Biochemist: The target is an HTH cro/C1-type domain-containing protein from Bacillota, and the binder is a nanobody.

Target sequence: MEIDYKAIGQRIKIARIKKGITQEAIADIIDITPSHMSNVETGKTKVSLPTLIQIANALAVSVDVLLCDNVTSSKVIFENEAKEIFDDCDDYEIRTLVDLMKSAKEIMRKDRDRRNQFRN

Starting design: QVQLQESGGGLVQAGGSLRLSCAASGSISSPDNMGWYRQAPGKQRELVAAITSSGTLLYANSVKGRFTISRDNAANTVYLQMNSLKPEDTAVYYCNVAYIGRLIFGDDYWGQGTQVTVSS

Predicted complex (target, then binder):
Amino acid sequence: MEIDYKAIGQRIKIARIKKGITQEAIADIIDITPSHMSNVETGKTKVSLPTLIQIANALAVSVDVLLCDNVTSSKVIFENEAKEIFDDCDDYEIRTLVDLMKSAKEIMRKDRDRRNQFRN
Amino acid sequence: QVQLQESGGGLVQAGGSLRLSCAASGSISSPDNMGWYRQAPGKQRELVAAITSSGTLLYANSVKGRFTISRDNAANTVYLQMNSLKPEDTAVYYCNVAYIGRLIFGDDYWGQGTQVTVSS
């Protein structure tokens, strides 16, 4: 199994920029050089698990968010797609979308027997 | 709907102490990560200290031994005890709380900021 360290590094960079801190600032927190931090973000260095955990803690993100491109899971993929939809929404838009999703989920569960009936 | 109430900033002479506090309300779950960031004029924001729900601590090297972060999980409140303050600690300090969920988007919330000014 080949790990895509470029994808991991890009996710780290996105999370760091969202927090508004420099590579030097995060490198200071986790006791690595800024040069090493840059190499992690570009994928030139295969980030170790301890370093990845330190980065996740410093950026206040789940390790799953940083690894999601290397893990095959439909839930993780859908969560990332949904996050991209919500990222530029205001509070009103988010509440409206969540309420719609709850309603749709209820409808789909009530209609489950009908879907199974129509599969064949 | 998560609301942050920050307090404890102000003007202090070098060598003095301040204690910042930040209470999170509006959510039924406790934050996963709580922390303090600061931004001096003309500089980018930097992480000062963070604490996870499990009690893992992170500090910028410039504040180690002088600042202590702690949290009260029952009150959803994070504290930053700042001792031996230096003029270079002068900045706006921002509280940050993060909810890190696999099935719920990782959202973080920011306080309005409190000014800390350390005179020589």

How does this nanobody sit on the target?

Structural biologist: It has no reliable placement. All the structures and binding effects here come from computation rather than experiment. Residues are numbered sequentially along each chain, not by an antibody scheme. Each design is compared with the template, meaning the best design so far.

Biochemist: What do L58M in the binder's CDR2 and R102Y in its CDR3 do?

Structural biologist: Predicted binding is about the same, so neither mutation is kept. M58 lies against the target's I29, N57 and A58, and Y102 against its S62 and D64. With no trustworthy starting contacts for comparison, it is unclear why this packing brings no gain.

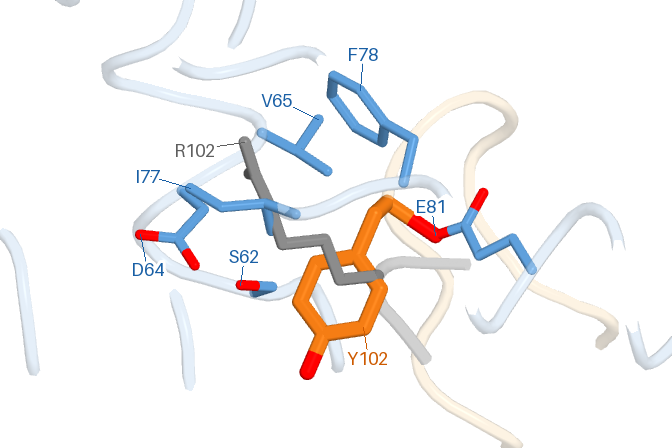
R102Y near target S62, D64 and V65, with the old binder laid onto the new pose, the old side chain gray, the new one orange and target residues blue. Each close-up shows one of several predicted models, with close polar atoms joined by dashes; the text counts only contacts that most of the models share.

Biochemist: How about F105K in CDR3?

Structural biologist: That is a poorer predicted binder, and the starting design remains the template. Neither has a dependable pose, so contacts cannot explain the difference. Possibly this position suits a hydrophobic side chain better than a charged one.

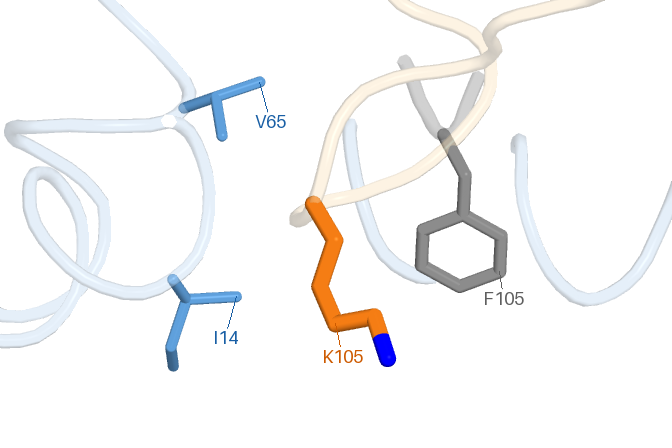
F105K near target I14 and V65, with the old binder laid onto the new pose.

Biochemist: And N33Y in CDR1 with L103F in CDR3?

Structural biologist: Predicted binding is stronger, and this becomes the template. The nanobody now takes a defined position, with Y33 resting on the target's A60 and F103 grazing its V65. Both rings offer more surface to bury against small hydrophobic residues, which may help, but neither mutation can be credited separately.

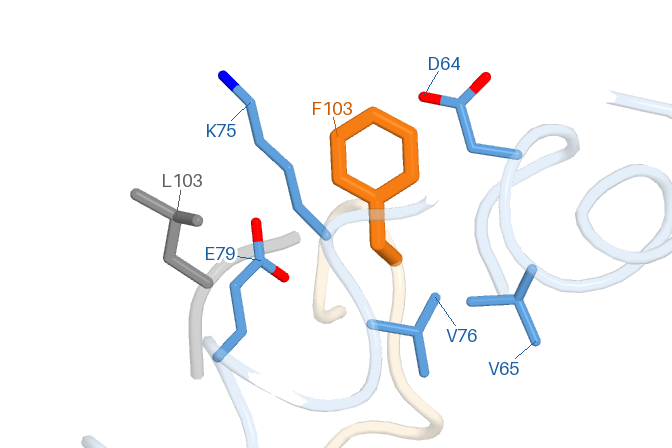
L103F near target D64, V65 and V76, with the old binder laid onto the new pose.

Biochemist: What happens with Y33W?

Structural biologist: It weakens predicted binding, so Y33 stays. Tyrosine sits against the target's A60, whereas the tryptophan design has no clear placement. The bulkier ring may fit less easily, or the hydroxyl may be missed.

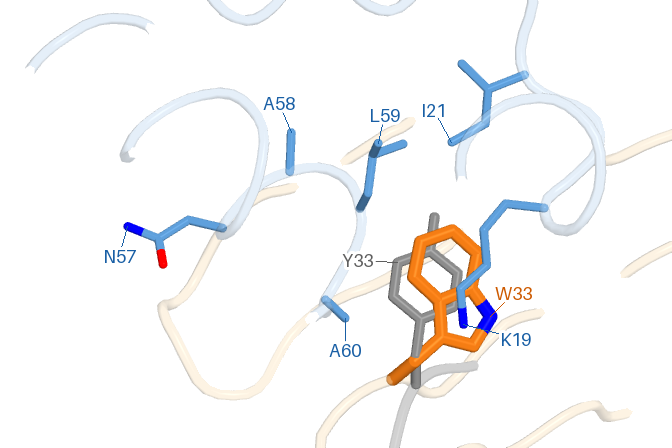
Y33W among target K19, I21, A58 and A60.

Biochemist: What about A98W and I104R, both in CDR3?

Structural biologist: They make a much poorer predicted binder and are dropped. In the template, A98 just reaches the target's K19 and A60, and I104 brushes its V65. With the mutations, the pose becomes uncertain. Tryptophan could crowd a small space, or arginine could put charge against a nonpolar surface.

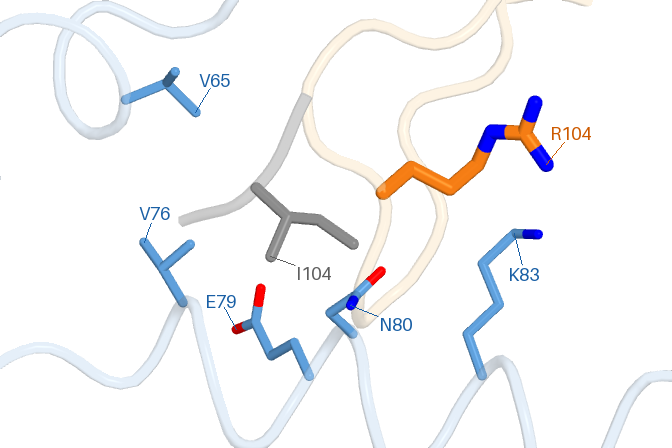
I104R near target V65, V76 and N80, with the variant laid onto the template's pose.

Biochemist: How do Y59L in CDR2 and D108W in CDR3 fare?

Structural biologist: Predicted binding is weaker, and the template stands. Y59 only skims the target's I29, but D108 forms a salt bridge with its K19. Tryptophan cannot supply that negative charge, which may be why this design finds no settled position, though Y59L could contribute.

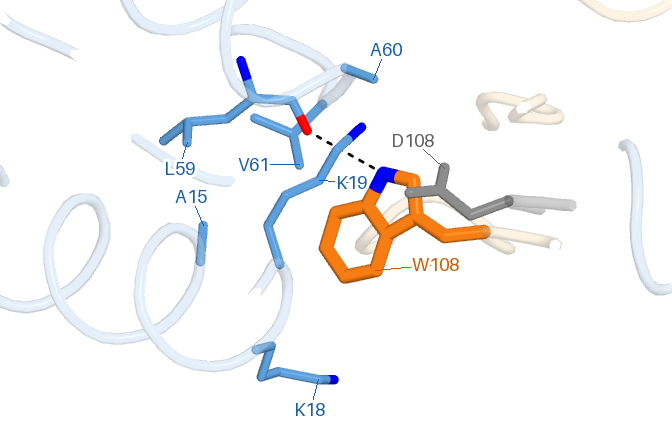
D108W near target A15, K18, K19 and A60.

Biochemist: And D107E, next door in CDR3?

Structural biologist: Predicted binding is essentially unchanged, so the template keeps D107. Neither aspartate nor glutamate makes a consistent contact with the target, and an extra methylene on the same charge seems to matter little.

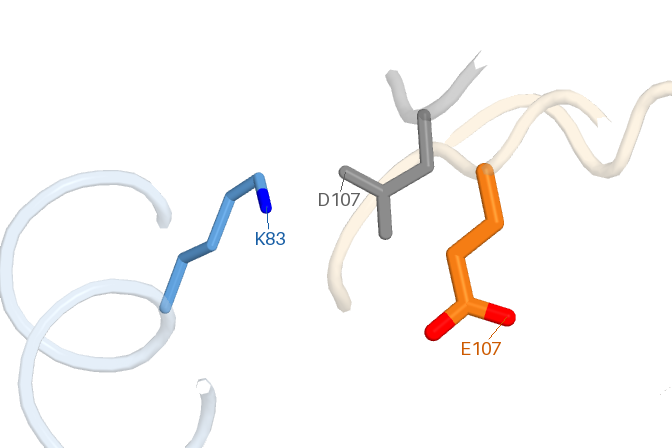
D107E near target K83.

Biochemist: What if D107E comes with I100A, also in CDR3?

Structural biologist: That design is a poorer predicted binder and is set aside. I100 covers the target's loop residues A60, V61 and S62, and the new design has no reliable pose. Since D107E alone is neutral, I100A is the likely cause, with a methyl group probably too small to cover that stretch.

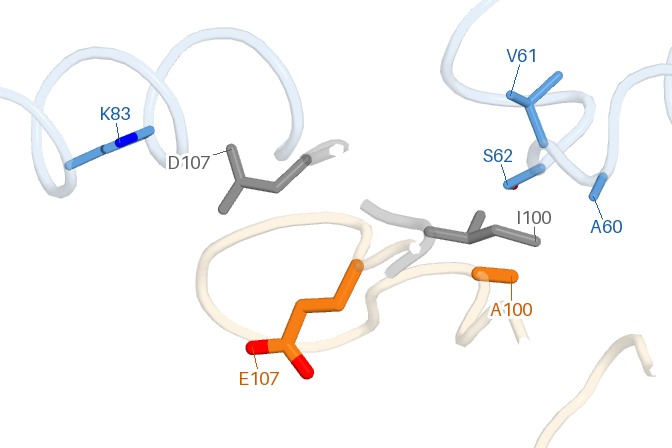
I100A and D107E with target A60, V61, S62 and K83.

Biochemist: What does A98E do?

Structural biologist: Predicted binding is far weaker, so alanine stays. A98 lightly touches the target's K19 and A60, and glutamate might seem a natural partner for that lysine, yet the placement becomes doubtful. I infer that space is tight here, which would also fit the design containing A98W.

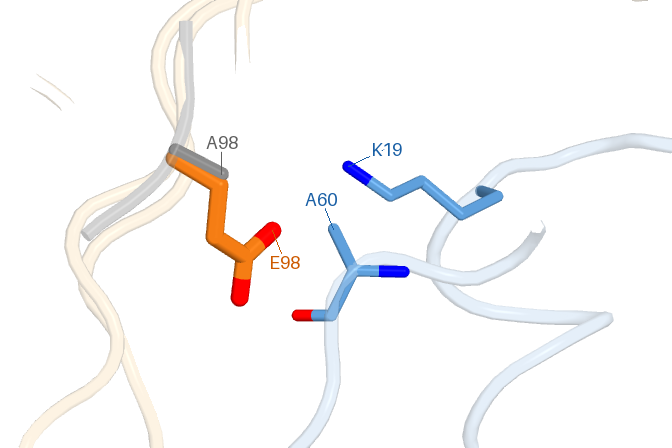
A98E beside target K19 and A60, with the variant laid onto the template's pose.

Biochemist: How about F103G?

Structural biologist: It gives a poorer predicted binder, and F103 is retained. The ring's contact with the target's V65 is marginal, so it hardly explains why the glycine design lacks a defined pose. Glycine may also make CDR3 more flexible and costlier to hold in a binding shape.

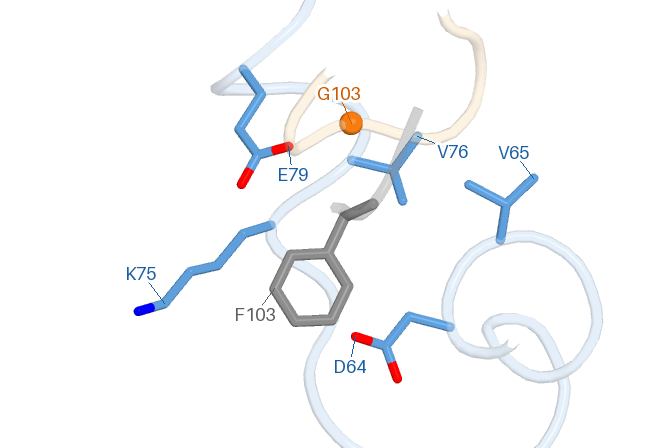
F103G near target D64, V65 and V76, with the variant laid onto the template's pose.

Biochemist: And Y59R together with R102Q?

Structural biologist: Predicted binding is weaker, so neither carries forward. R59 grazes the target's I29 just as tyrosine does. R102 lightly touches the target's S62, D64 and V65, whereas Q102 only brushes its E79 in a shifted pose, where the binder's F105 gains packing against target K83. Losing a positive charge near D64 may hurt, but the mutations are not separated.

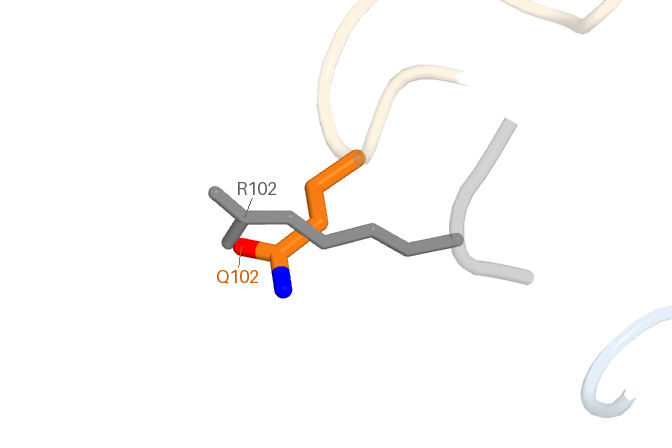
R102Q with the old binder laid onto the new pose and no target residue close enough to draw.

Biochemist: What is the effect of D108N?

Structural biologist: The result is a poorer predicted binder, so D108 remains. Aspartate pairs with the target's K19, while the asparagine design cannot be placed with confidence. Asparagine is nearly the same size and shape but neutral, which suggests that the negative charge itself matters. That reading also fits the design containing D108W.

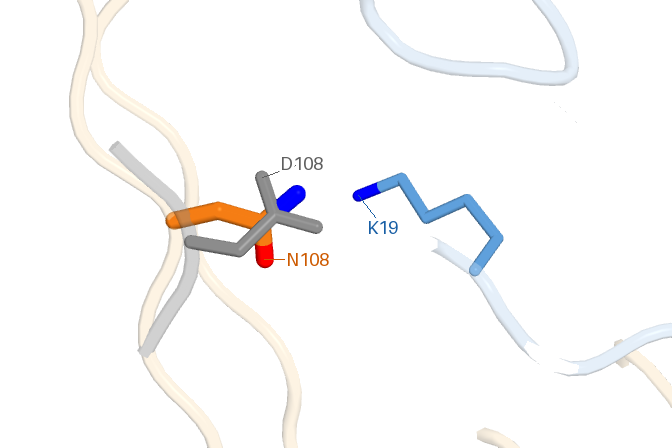
D108N beside target K19, with the variant laid onto the template's pose.

Biochemist: What does Y59E do by itself?

Structural biologist: It makes a far poorer predicted binder, and Y59 stays. The pose becomes unreliable, although tyrosine's faint contact with the target's I29 seems too little to explain that. A carboxylate may be unwelcome beside that hydrophobic residue and its acidic neighbours in the target, D28 and D31.

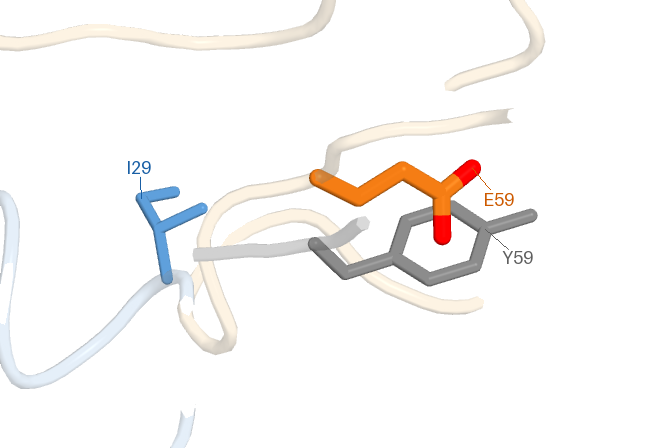
Y59E near target I29.

Biochemist: How about L58Y with R102N?

Structural biologist: Predicted binding weakens, and both are discarded. In the template, L58 nestles against the target's I29 and A58, while R102 skims its S62, D64 and V65. The mutated nanobody has no dependable placement. A rigid tyrosine ring may fit that patch less well than leucine, or the short asparagine may fail to reach the target, but this pair cannot tell us which.

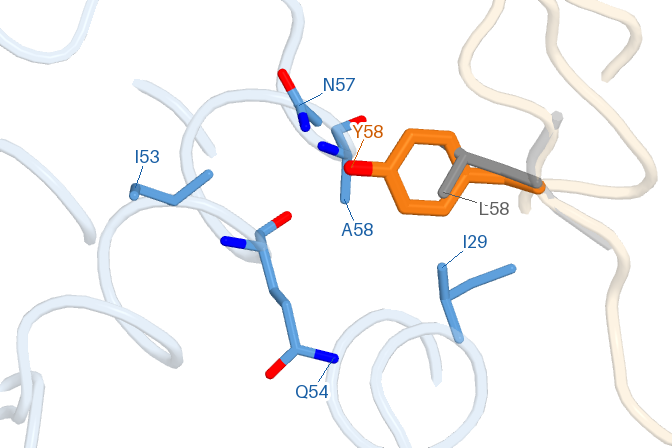
L58Y near target I29, N57 and A58, with the variant laid onto the template's pose.

Biochemist: And F105L?

Structural biologist: This is a better predicted binder and becomes the template. F105 makes only glancing contact with the target's K18, whereas L105 settles against its V61. Leucine stays hydrophobic, unlike the earlier lysine, and its smaller, branched shape may fit this surface more closely than a flat ring.

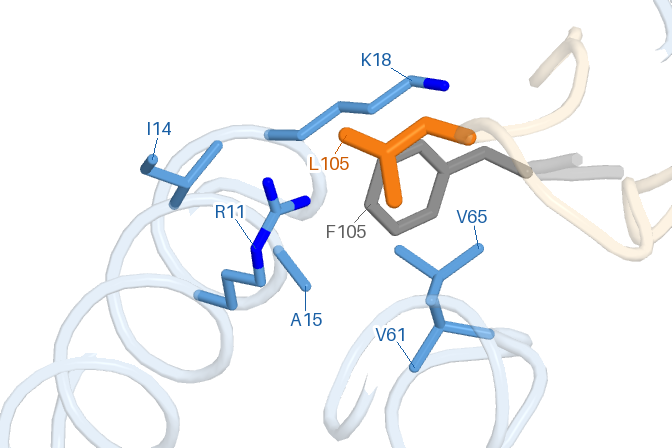
F105L among target I14, A15, K18 and V61.

Biochemist: What happens with I28T and Y33L, both in CDR1?

Structural biologist: Predicted binding is much weaker, so the template is unchanged. The binder's I28 has no lasting contact with the target, but Y33 now hydrogen-bonds to the backbone of target A58 as well as resting on A60. With both mutations the pose is uncertain. Those contacts make Y33L the likelier cause, though I28T could affect the loop's shape.

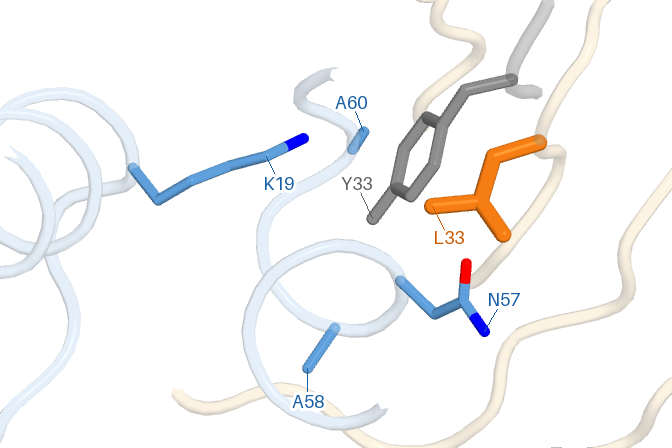
Y33L, from the design that also has I28T, near target K19, N57, A58 and A60.

Biochemist: And Y33L alone?

Structural biologist: It too is a far poorer predicted binder, and tyrosine is kept. Again there is no clear pose, so Y33L is enough to do the damage without I28T. Leucine could offer a hydrophobic surface to the target's A60, but its side chain cannot hydrogen-bond to the A58 backbone. Taken with Y33W, this suggests the site favors a ring with a hydroxyl at its tip.

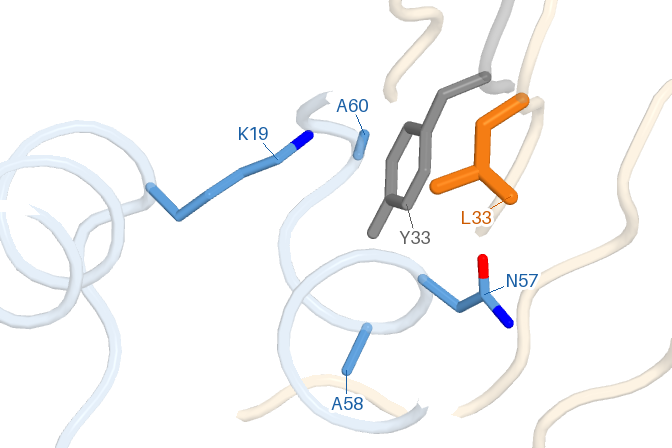
Y33L near target K19, N57, A58 and A60.

Biochemist: What does G101R in CDR3 do?

Structural biologist: Predicted binding is far stronger, making this the new template. G101 offers only a backbone hydrogen bond to the target's S62. R101 keeps that bond, lies along target E84, hydrogen-bonds to the E84 backbone and forms a salt bridge with target D88. A long, positive side chain seems well suited to reaching this acidic patch.

The pose also shifts. The binder's I104 gains packing against target E81 and E84, and L105 against target A15, while the binder's K64 loses a salt bridge with target D31. The gain may therefore reflect the rearranged interface as well as the arginine's own contacts.

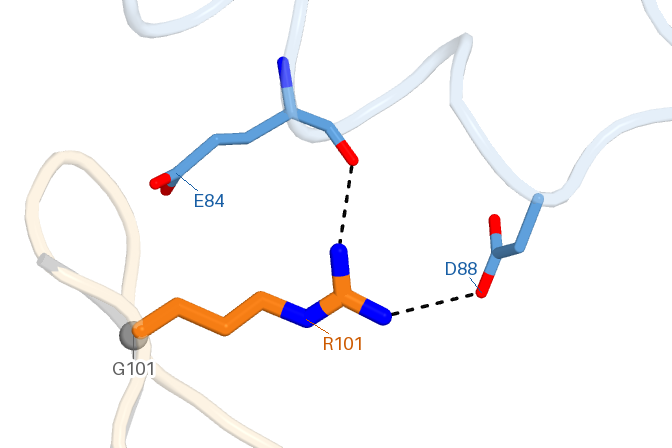
G101R with target E84 and D88, with the old binder laid onto the new pose.

Biochemist: How do Y33W and D108Q fare on this template?

Structural biologist: They give a poorer predicted binder and are not kept. W33 spreads across the target's K19, I21, L59 and A60, but lacks tyrosine's hydrogen bond to the A58 backbone. Q108 bonds to the backbone of target K18 in place of aspartate's packing and salt bridge with K19. In the binder's framework, Y37 gains a hydrogen bond to the K19 backbone, R45 loses one, and Q44 comes away from target T22. Broader packing apparently does not repay the lost interactions, though the blame cannot be divided between the mutations.

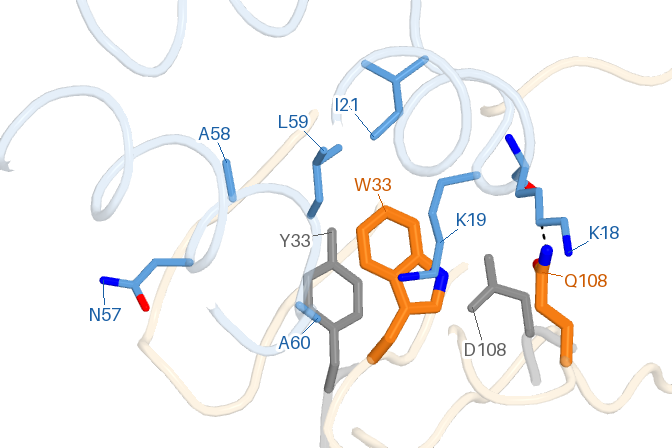
Y33W and D108Q among target K18, K19, I21, A58 and A60.

Biochemist: Which design is best overall?

Structural biologist: The one carrying N33Y, G101R, L103F and F105L. Its predicted binding is far stronger than the starting design's, and its interface is modelled with moderate confidence.

Final design: QVQLQESGGGLVQAGGSLRLSCAASGSISSPDYMGWYRQAPGKQRELVAAITSSGTLLYANSVKGRFTISRDNAANTVYLQMNSLKPEDTAVYYCNVAYIRRFILGDDYWGQGTQVTVSS

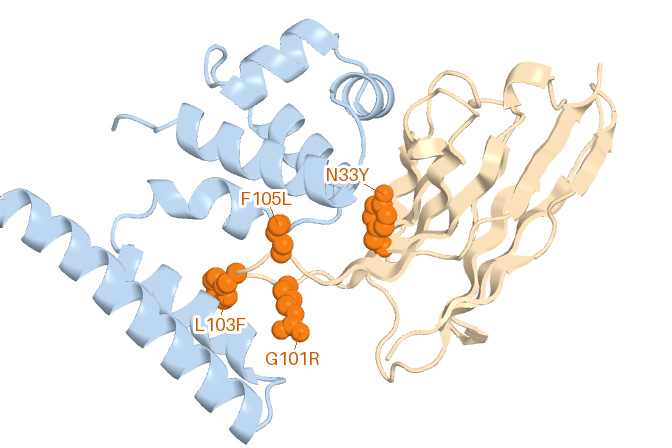
The whole final complex, with the target pale blue, the binder pale orange and the side chains that differ from the start as orange spheres.

Biochemist: So what does this target want from a binder?

Structural biologist: The predictions favor a CDR3 that matches two differently charged regions. Arginine at 101 reaches the target's E84 and D88, with R102 pairing with its D64, while aspartate at 108 meets its K19. At the target's loop from A60 to S62, they favor isoleucine at 100 and tyrosine at 33, which also bonds to the backbone of target A58.

Hydrophobic side chains complete the modelled fit: F103 and I104 against the target helix bearing E84, L105 against its A15 and K18, and L58 against its I29, N57 and A58. Framework residues, including Y37, R45, L47 and N61, also touch the target, though no mutation tests them.

The predictions argue against enlarging A98, trimming I100 or F103, replacing Y33, removing the charge at 108, or putting glutamate at 59 or lysine at 105. Even positions with only faint contacts, such as 59 and 98, can be costly to change.